# Variants of a minibinder designed against TusB

The starting design is a 91-residue minibinder that lays two helices against its target, the sulfurtransferase complex subunit TusB. Nothing described here was made or assayed, and all structures and binding effects are computed.

Target sequence: MLHTLMKSPYFIDLDTMFLMVDLNDDIIMLQDGVIFAVDENFVLTYKSYINIIYILKEDLEARGLKNINSSFKVINYIQFVQLTFKHTTQMNW

Starting design: MKKKRRKQIKAALKLLKERLKKIDAEDFENAEAQLSSLQNIYIALLVLADALSGDDDDDDDDDEELEEINEIINEVERLKPKVKRKIKKAQ

In silico complex, binder last:
């Protein structure tokens, strides 16, 4: 399953989301969801999941976000589409 | 930088069109999985359309890529009712 984050941190039940994340799942941060990448509480709390979290580069650049943890996987539009093909189901948070 | 983004979006649209053709031509999974794949393609198309619209520059941002996105969306919407009927009949 691909978990899609498009909203800022204040609108998401992250504890519920991460309870639903399985071993073969991936997470993609898009639009305002990329703000999680610079939230220190998020990074510390969910540190073990950061290696399955993908971030669209263009959304980071549009918001001027820098100094993100190197374990996040920053991807372009081509890689984003390929990631959606990897999974048969998607959940938007 | 803008031309690089547009090139990436064109390549991404080609991949989405190829995937949609496979879903239309061959059903390797049950109808629910087919519907989920159509929904994933639709979400990806919305992300790409937003990316093209969010940079509203007068410099030759013609509607070619947006027109292509709309054509693919129309095909997705054409296929959804067929797949939904399969799900209903299987119930």
């Amino acid at each position: 399953m691909l978990h899609t984050l498009m909203k800022s941190p204040y609108f998401i039940d992250l504890d519920t989301m991460f309870l639903m994340v399985d071993l073969n799942d991936d997470i993609i941060m898009l639009q305002d969801g990329v703000i999680f990448a610079v939230d220190e509480n998020f990074v510390l709390t969910y540190k073990s999941y950061i290696n399955i979290i993908y971030i669209l580069k263009e959304d980071l650049e549009a918001r001027g976000l820098k100094n993100i943890n190197s374990s996040f996987k920053v991807i372009n539009y081509i890689q984003f589409v390929q990631l959606t093909f990897k999974h048969t189901t998607q959940m938007n948070w | 930088m803008k031309k690089k983004r547009r090139k990436q979006i064109k390549a991404a649209l080609k991949l989405l069109k190829e995937r949609l053709k496979k879903i239309d031509a061959e059903d390797f999974e049950n109808a629910e999985a087919q519907l989920s794949s159509l929904q994933n393609i639709y979400i990806a198309l919305l992300v790409l359309a937003d990316a093209l619209s969010g940079d509203d520059d007068d410099d030759d941002d013609d509607d070619e890529e947006l027109e292509e996105i709309n054509e693919i969306i129309n095909e997705v919407e054409r296929l959804k009712p067929k797949v939904k009927r399969k799900i209903k009949k299987a119930q």

The binder's first helix follows a target helix, with Arg5, Gln8, Ile9 and Ala11 around the target's Tyr77 and Ile78, and Ala12, Leu15, Leu16 and Arg19 along its Val81 and Phe85. The second helix runs from the target's His87 and Gln90, past Phe80 and Leu30, back to Tyr77. Each variant is built on, and compared with, the best design so far, called the working design.

## 1. Alanine 51 to isoleucine

Changing alanine 51 to isoleucine gives a poorer predicted binder. Both side chains rest against the target's Tyr77, and binder Asn40 gains a backbone partner in target Thr84 for hydrogen bonding. The contacts do not explain the result, although a branched residue may be too bulky here.

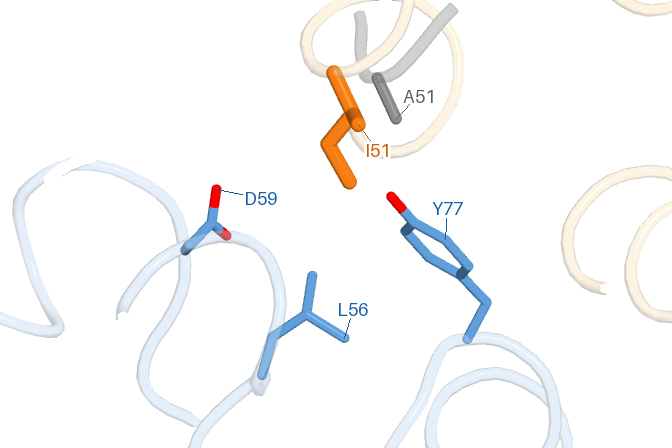
Alanine 51 to isoleucine near target Asp59 and Tyr77, with the old side chain gray, the new one orange and target residues blue. Each close-up shows one of several predicted models, with close polar atoms joined by dashes; the text counts only contacts that most of the models share.

## 2. Leucine 16 to valine, alanine 51 to arginine

Predicted affinity decreases with leucine 16 to valine and alanine 51 to arginine. Val16 still meets the target's Val81 and Phe85, while Arg51 keeps target Tyr77 and forms a salt bridge with Asp59. The new charge pair may not repay a shorter residue at 16 or a larger one at 51.

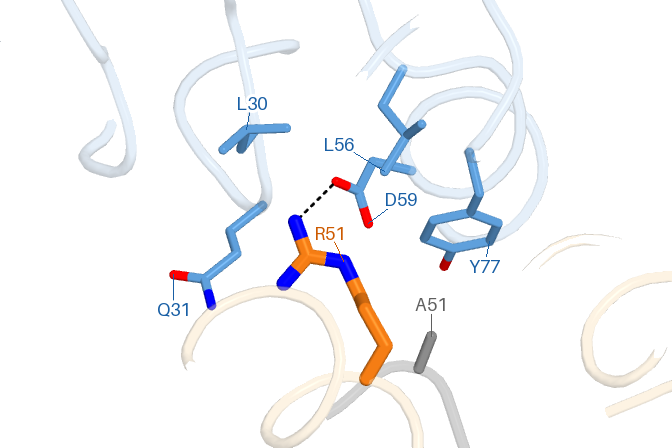
Alanine 51 to arginine, with target Gln31, Asp59 and Tyr77.

## 3. Isoleucine 43 to serine, alanine 51 to phenylalanine

Isoleucine 43 to serine with alanine 51 to phenylalanine produces a large predicted loss, and the binder can no longer be placed reliably. Serine removes hydrophobic surface that lay against the target's Gln90, and phenylalanine adds a ring beside its Tyr77. Either could be responsible.

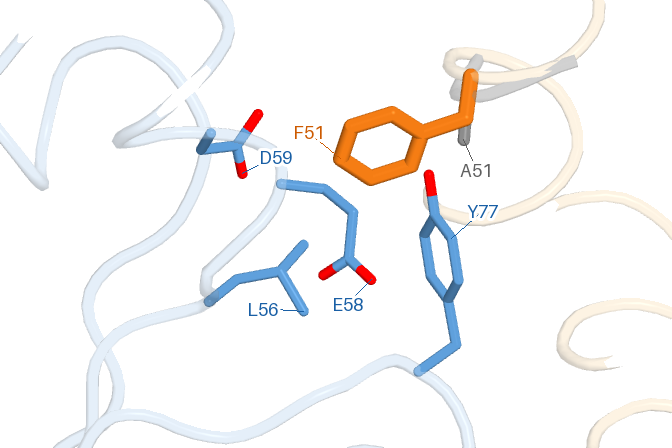
Alanine 51 to phenylalanine, with target Leu56, Asp59 and Tyr77.

## 4. Isoleucine 43 to methionine

Mutating isoleucine 43 to methionine is predicted to improve binding. The contact with the target's Gln90 persists, and the only addition is an unfavorable approach of binder Lys4 to target Lys57. The contacts thus offer no explanation, but flexible, unbranched methionine may fit the surface more easily. This variant becomes the working design.

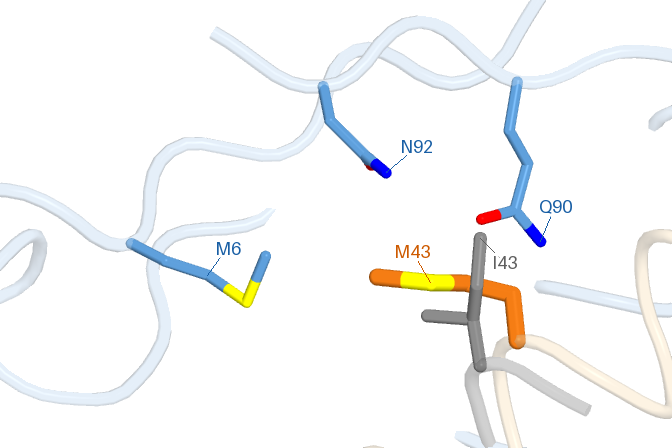
Isoleucine 43 to methionine, with target Met6, Gln90 and Asn92.

## 5. Leucine 15 to phenylalanine, leucine 48 to isoleucine

With leucine 15 to phenylalanine and leucine 48 to isoleucine, predicted affinity is far lower and the binding mode is uncertain. Leu15 lay against the target's Val81 and Phe85, and Leu48 against its Tyr77. Both replacements are hydrophobic, which suggests that shape matters at one or both sites.

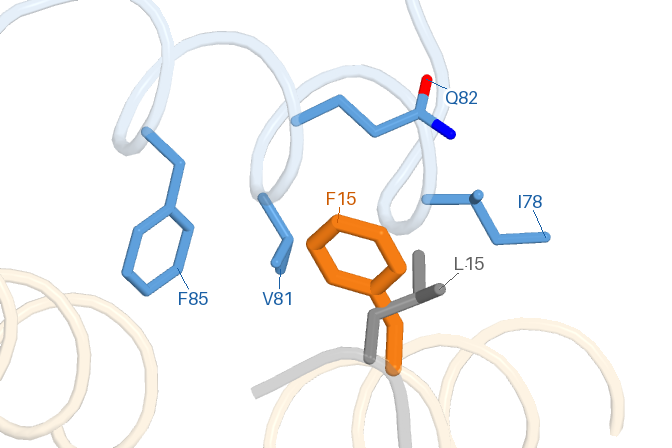
Leucine 15 to phenylalanine, with target Val81, Gln82 and Phe85.

## 6. Leucine 16 to glycine, serine 36 to alanine

Leucine 16 to glycine and serine 36 to alanine are together predicted to impair binding severely. Gly16 loses the target's Val81 and only grazes Phe85, and Ala36 scarcely reaches target Thr88. Binder Ala12 also parts from target Tyr77, and Asn40 from target Thr88 and Gln90. Removing a leucine from a hydrophobic patch is the likelier cause, though it is not tested alone.

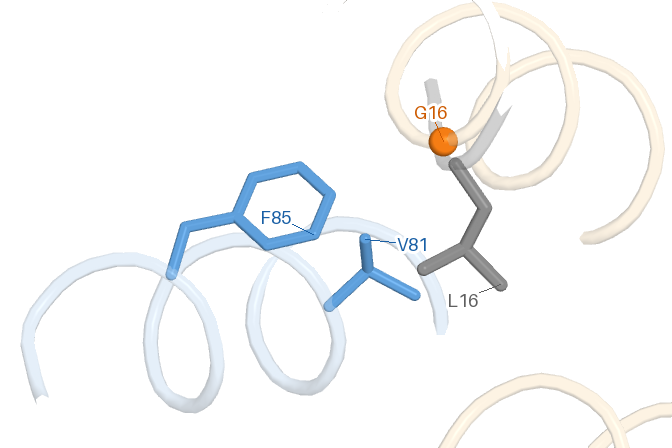
Leucine 16 to glycine, with target Val81 and Phe85.

## 7. Valine 47 to tryptophan

Changing valine 47 to tryptophan gives a much poorer predicted binder, with no dependable model of the complex. Valine nestles against the target's Leu30 and Phe80, where a rigid indole probably cannot fit without displacing the second helix.

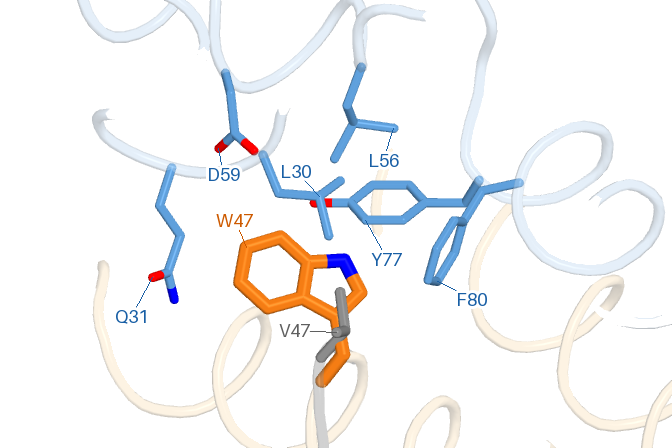
Valine 47 to tryptophan, with target Leu30, Tyr77 and Phe80.

## 8. Leucine 15 to threonine

Leucine 15 to threonine brings a predicted loss. Threonine still touches the target's Val81 and Phe85, but binder Ala12 loses Val81, and the hydrogen bond to the target's Thr88 backbone passes from binder Asn40 to Ser36. A short, partly polar residue probably covers this hydrophobic patch less well.

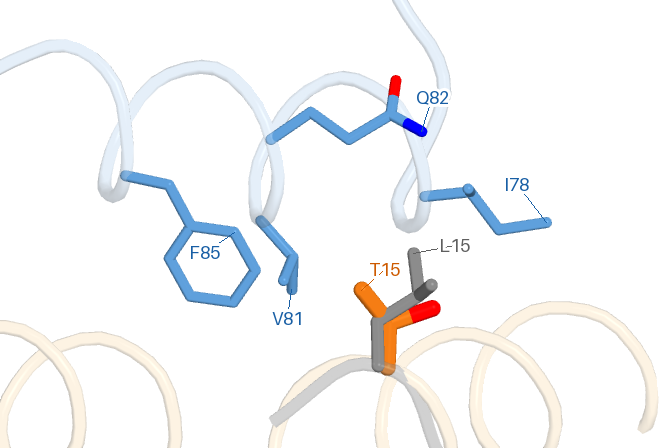
Leucine 15 to threonine, with target Val81 and Phe85.

## 9. Glutamine 8 to glutamate, lysine 22 to glutamate

Predicted affinity increases with glutamine 8 to glutamate and lysine 22 to glutamate. Position 8 stays against the target's Asn76 and Tyr77, and position 22 remains out of steady contact. Binder Ser36 gains a hydrogen bond to the target's Thr88 backbone, while Met43 leaves target Gln90. The reason is unclear, but acidic residues might stabilize this very basic helix. Both mutations are carried forward.

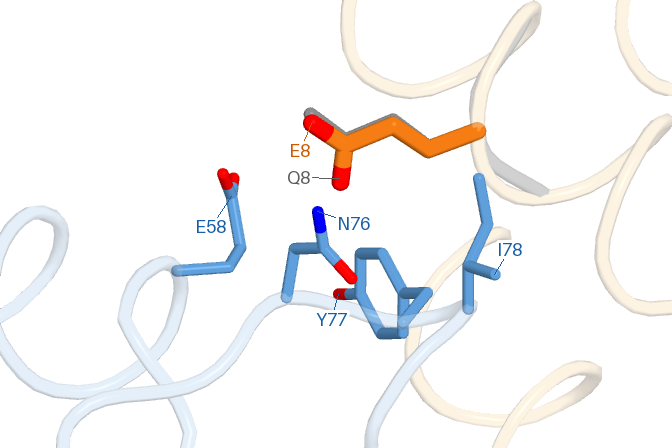
Glutamine 8 to glutamate, with target Asn76, Tyr77 and Ile78.

## 10. Serine 36 to glycine, aspartate 50 to valine

Serine 36 to glycine combined with aspartate 50 to valine yields a better predicted binder. Their hydrogen bonds to the target's Thr88 backbone and Gln31, respectively, give way to faint contacts, and binder Asn40 also loses its bond to Thr88. In exchange, binder Ala33 meets target Thr88, and Met43 meets target Phe80 and Gln90. Closer nonpolar contact may outweigh polar bonds that compete with water. Both mutations enter the working design.

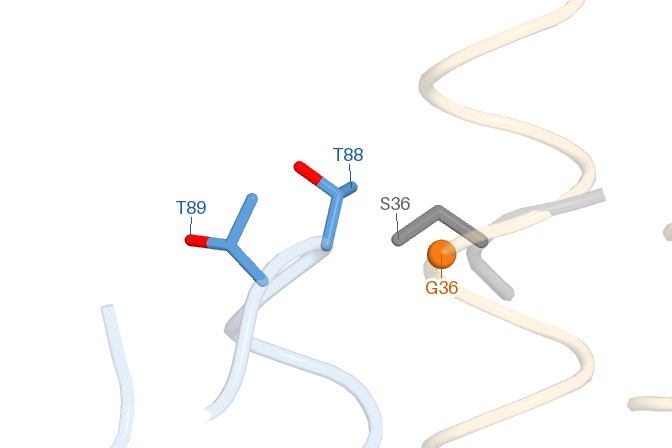
Serine 36 to glycine, with target Thr88 and Thr89.

## 11. Asparagine 40 to leucine

Asparagine 40 to leucine delivers a predicted gain. Asparagine donated a hydrogen bond to the target's His87 backbone, whereas leucine settles among target Leu2, Thr84, His87, Thr88 and Gln90. The backbone of binder Gln39 now bonds to Gln90 as Met43 moves off it. Despite its polar lining, this pocket appears to reward hydrophobic filling. Leu40 is retained.

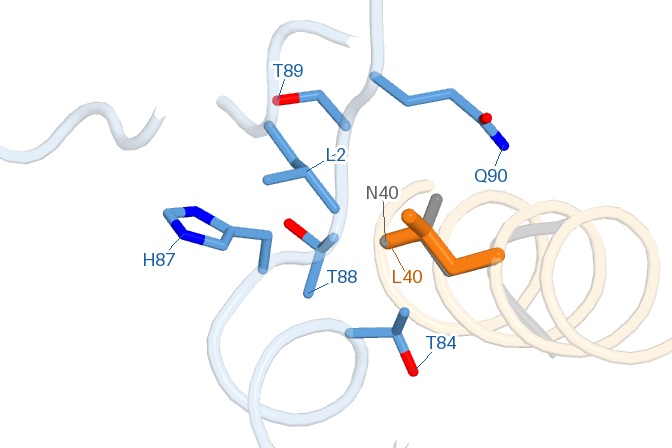
Asparagine 40 to leucine, with target Leu2, Thr84, His87, Thr88 and Gln90.

## 12. Leucine 48 to glutamine

When leucine 48 is mutated to glutamine, predicted affinity decreases sharply and no trustworthy binding position emerges. Leucine lay against the target's Tyr77. An amide of similar size would have to shed water there, probably without finding compensating hydrogen bonds.

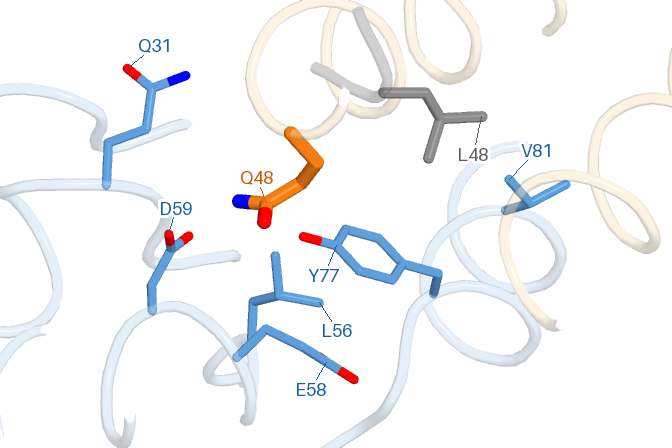
Leucine 48 to glutamine, with the variant overlaid on the earlier design's pose near target Tyr77 and Val81.

## 13. Arginine 5 to valine, alanine 11 to glutamate, isoleucine 41 to valine, aspartate 57 to serine

Arginine 5 to valine, alanine 11 to glutamate, isoleucine 41 to valine and aspartate 57 to serine are jointly predicted to improve binding. Val5 keeps the target's Tyr77 and adds Glu58, Glu11 stays on target Ile78, and binder positions 41 and 57 make no lasting target contact. Binder Lys2 forms a salt bridge with target Glu61, and Glu8 shifts from target Tyr77 to Ile78. The first helix may be better seated, but no single mutation can be credited. All four are carried forward.

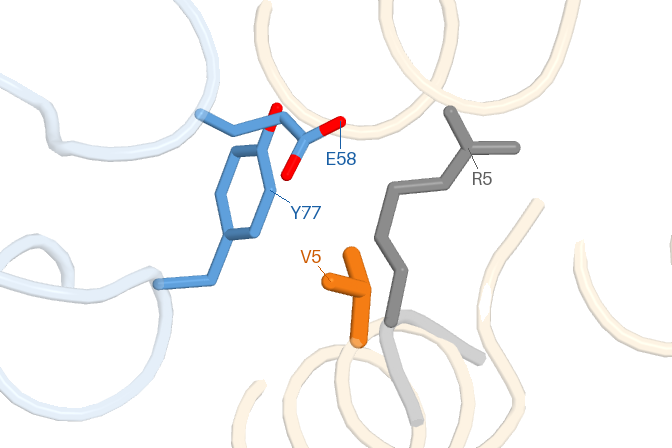
Arginine 5 to valine, with target Glu58 and Tyr77.

## 14. Leucine 40 to isoleucine, valine 47 to isoleucine

Leucine 40 to isoleucine with valine 47 to isoleucine leaves predicted affinity about the same. Ile40 trades the target's Leu2 for Thr89, and Ile47 adds target Met6 to Leu30 and Phe80. Binder Met43 swings from Met6 and Phe80 to target Gln90, which loses its hydrogen bond to binder Gln39. Contacts seem merely redistributed, and neither mutation is kept.

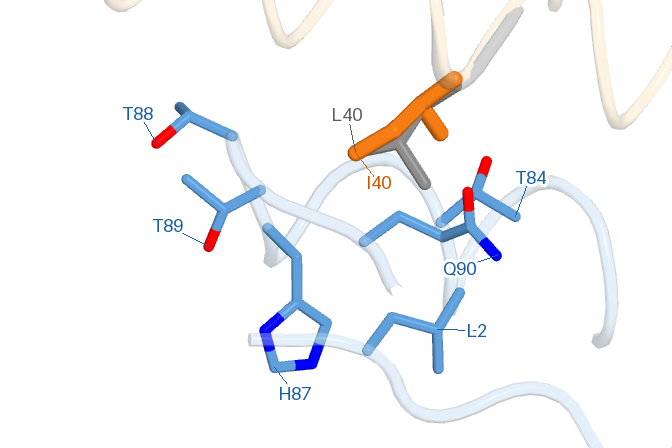
Leucine 40 to isoleucine, with target Leu2, Thr84, Thr89 and Gln90.

## 15. Leucine 40 to isoleucine

On its own, leucine 40 to isoleucine is predicted to be neutral. It again exchanges the target's Leu2 for Thr89 while holding the rest of the pocket. The wider rearrangement in the previous variant therefore probably depends on binder Ile47. Leu40 stays.

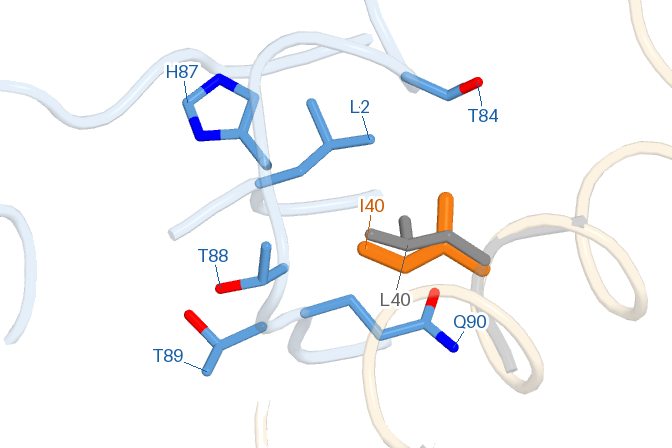
Leucine 40 to isoleucine, with target Thr84, His87, Thr88 and Thr89.

## 16. Valine 5 to histidine, leucine 40 to histidine, methionine 43 to tryptophan, valine 47 to phenylalanine

Valine 5 to histidine, leucine 40 to histidine, methionine 43 to tryptophan and valine 47 to phenylalanine cause a large predicted loss. His5 keeps valine's partners, and His40 hydrogen-bonds to the target backbone at Thr84 and His87. Trp43 spreads to target Thr4, Leu30, Thr84 and Gln90, and Phe47 to Gln31 and Leu56. However, binder Ala44 loses target Phe80, and the Lys2 salt bridge and Gln39 hydrogen bond disappear. The rings may prop the second helix away even as they reach new partners.

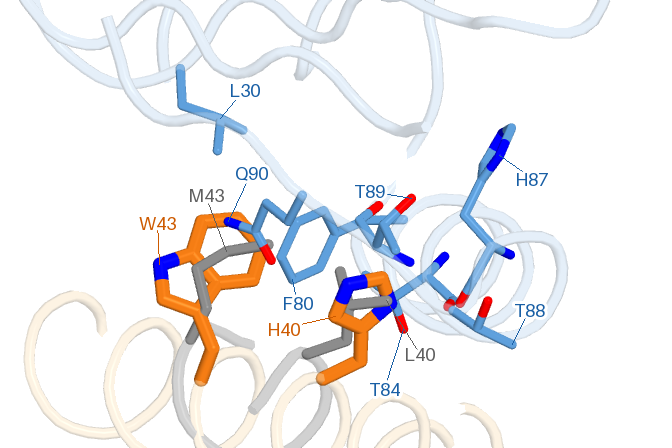
Leucine 40 to histidine and methionine 43 to tryptophan, with target Phe80, Thr84, His87 and Gln90.

## 17. Glutamate 11 to aspartate

Shortening glutamate 11 to aspartate has little effect on predicted binding. Both acids touch the target's Ile78, so length seems unimportant here. The working design keeps glutamate.

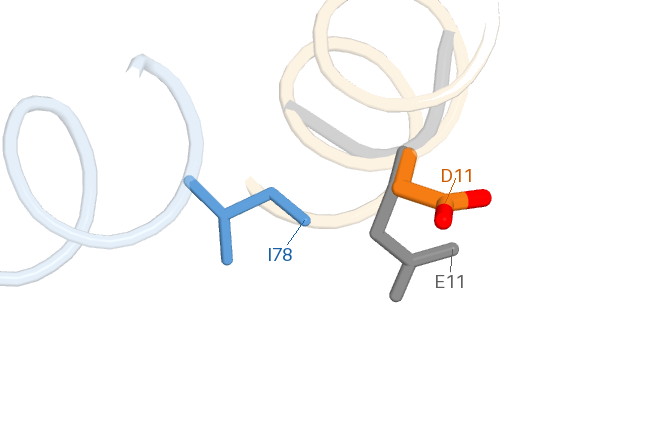
Glutamate 11 to aspartate, with target Ile78.

## 18. Alanine 51 to glycine

Predicted affinity is essentially unchanged by alanine 51 to glycine. Glycine only brushes the target's Tyr77, and binder Lys2 loses its salt bridge with target Glu61, suggesting that neither contact is critical. Alanine is retained.

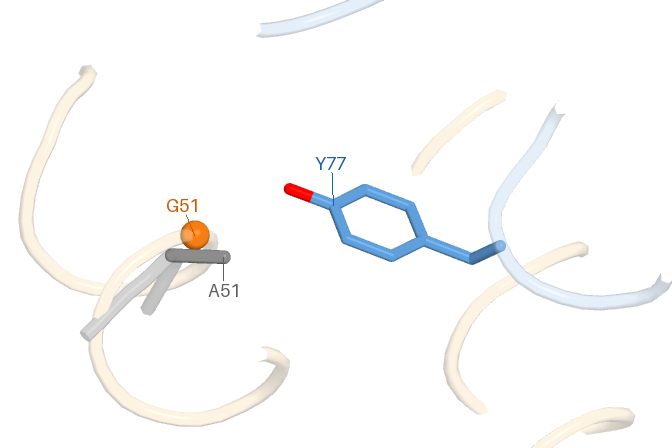
Alanine 51 to glycine, with target Tyr77.

## 19. Alanine 25 to serine, aspartate 27 to asparagine

Alanine 25 to serine and aspartate 27 to asparagine make no appreciable predicted difference. Both lie in the loop joining the first two binder helices, without steady target contact before or after. Neither is adopted.

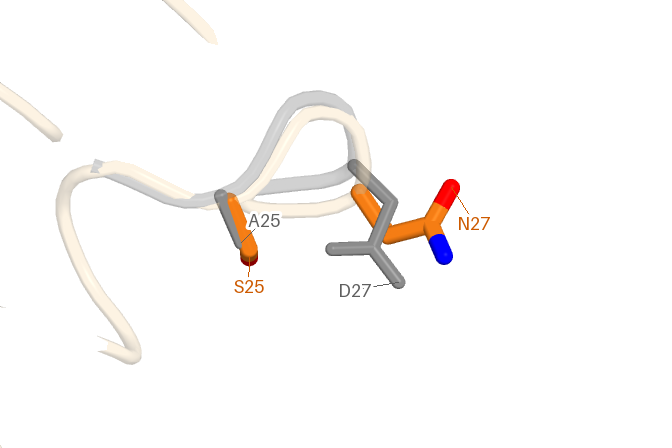
Alanine 25 to serine and aspartate 27 to asparagine, with no target residue near enough to draw.

## The final design and what TusB favors

The best design overall is variant 13, a far better predicted binder than the starting design, with a confidently modelled interface.

Final design: MKKKVRKEIKEALKLLKERLKEIDAEDFENAEAQLGSLQLVYMALLVLAVALSGDDSDDDDDDEELEEINEIINEVERLKPKVKRKIKKAQ

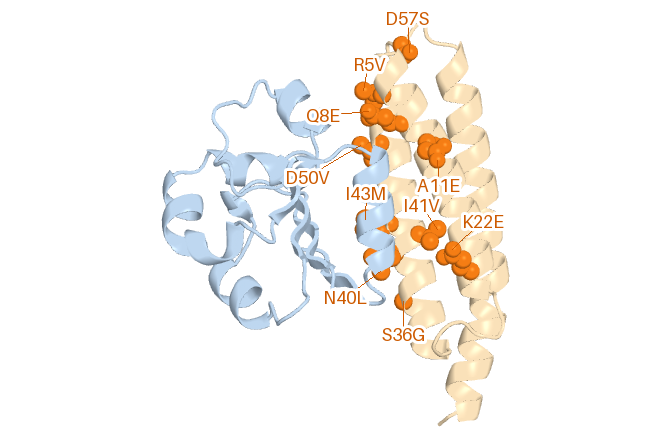
The final complex, with the target pale blue, the binder pale orange and side chains that differ from the start as orange spheres.

The predictions favor medium-sized hydrophobic side chains along both helices. On the first, leucines at 15 and 16 cover the target's Phe85 and nearby Gln82 and Val81. On the second, Leu48 lies against target Tyr77, valine or isoleucine at 47 against Leu30 and Phe80, and methionine at 43 against Met6 and Phe80. At binder position 40, leucine or isoleucine suits the pocket around target Thr84, His87, Thr88 and Gln90. Position 51 does best with alanine or glycine.

The periphery is more permissive, accepting either acid at binder position 11 and mild changes in the connecting loop. Glu8, Glu22, Gly36, Val50, Val5 and their companions arrive in groups, so their individual value is unresolved.

The predictions disfavor polar replacements for Leu15 or Leu48, tryptophan at 47 and added bulk at 51. Variants that shorten Leu16 or crowd the second helix with aromatic rings also fare poorly, though only combinations are examined. Overall, a snug nonpolar fit appears to matter more to this target than extra hydrogen bonds or salt bridges.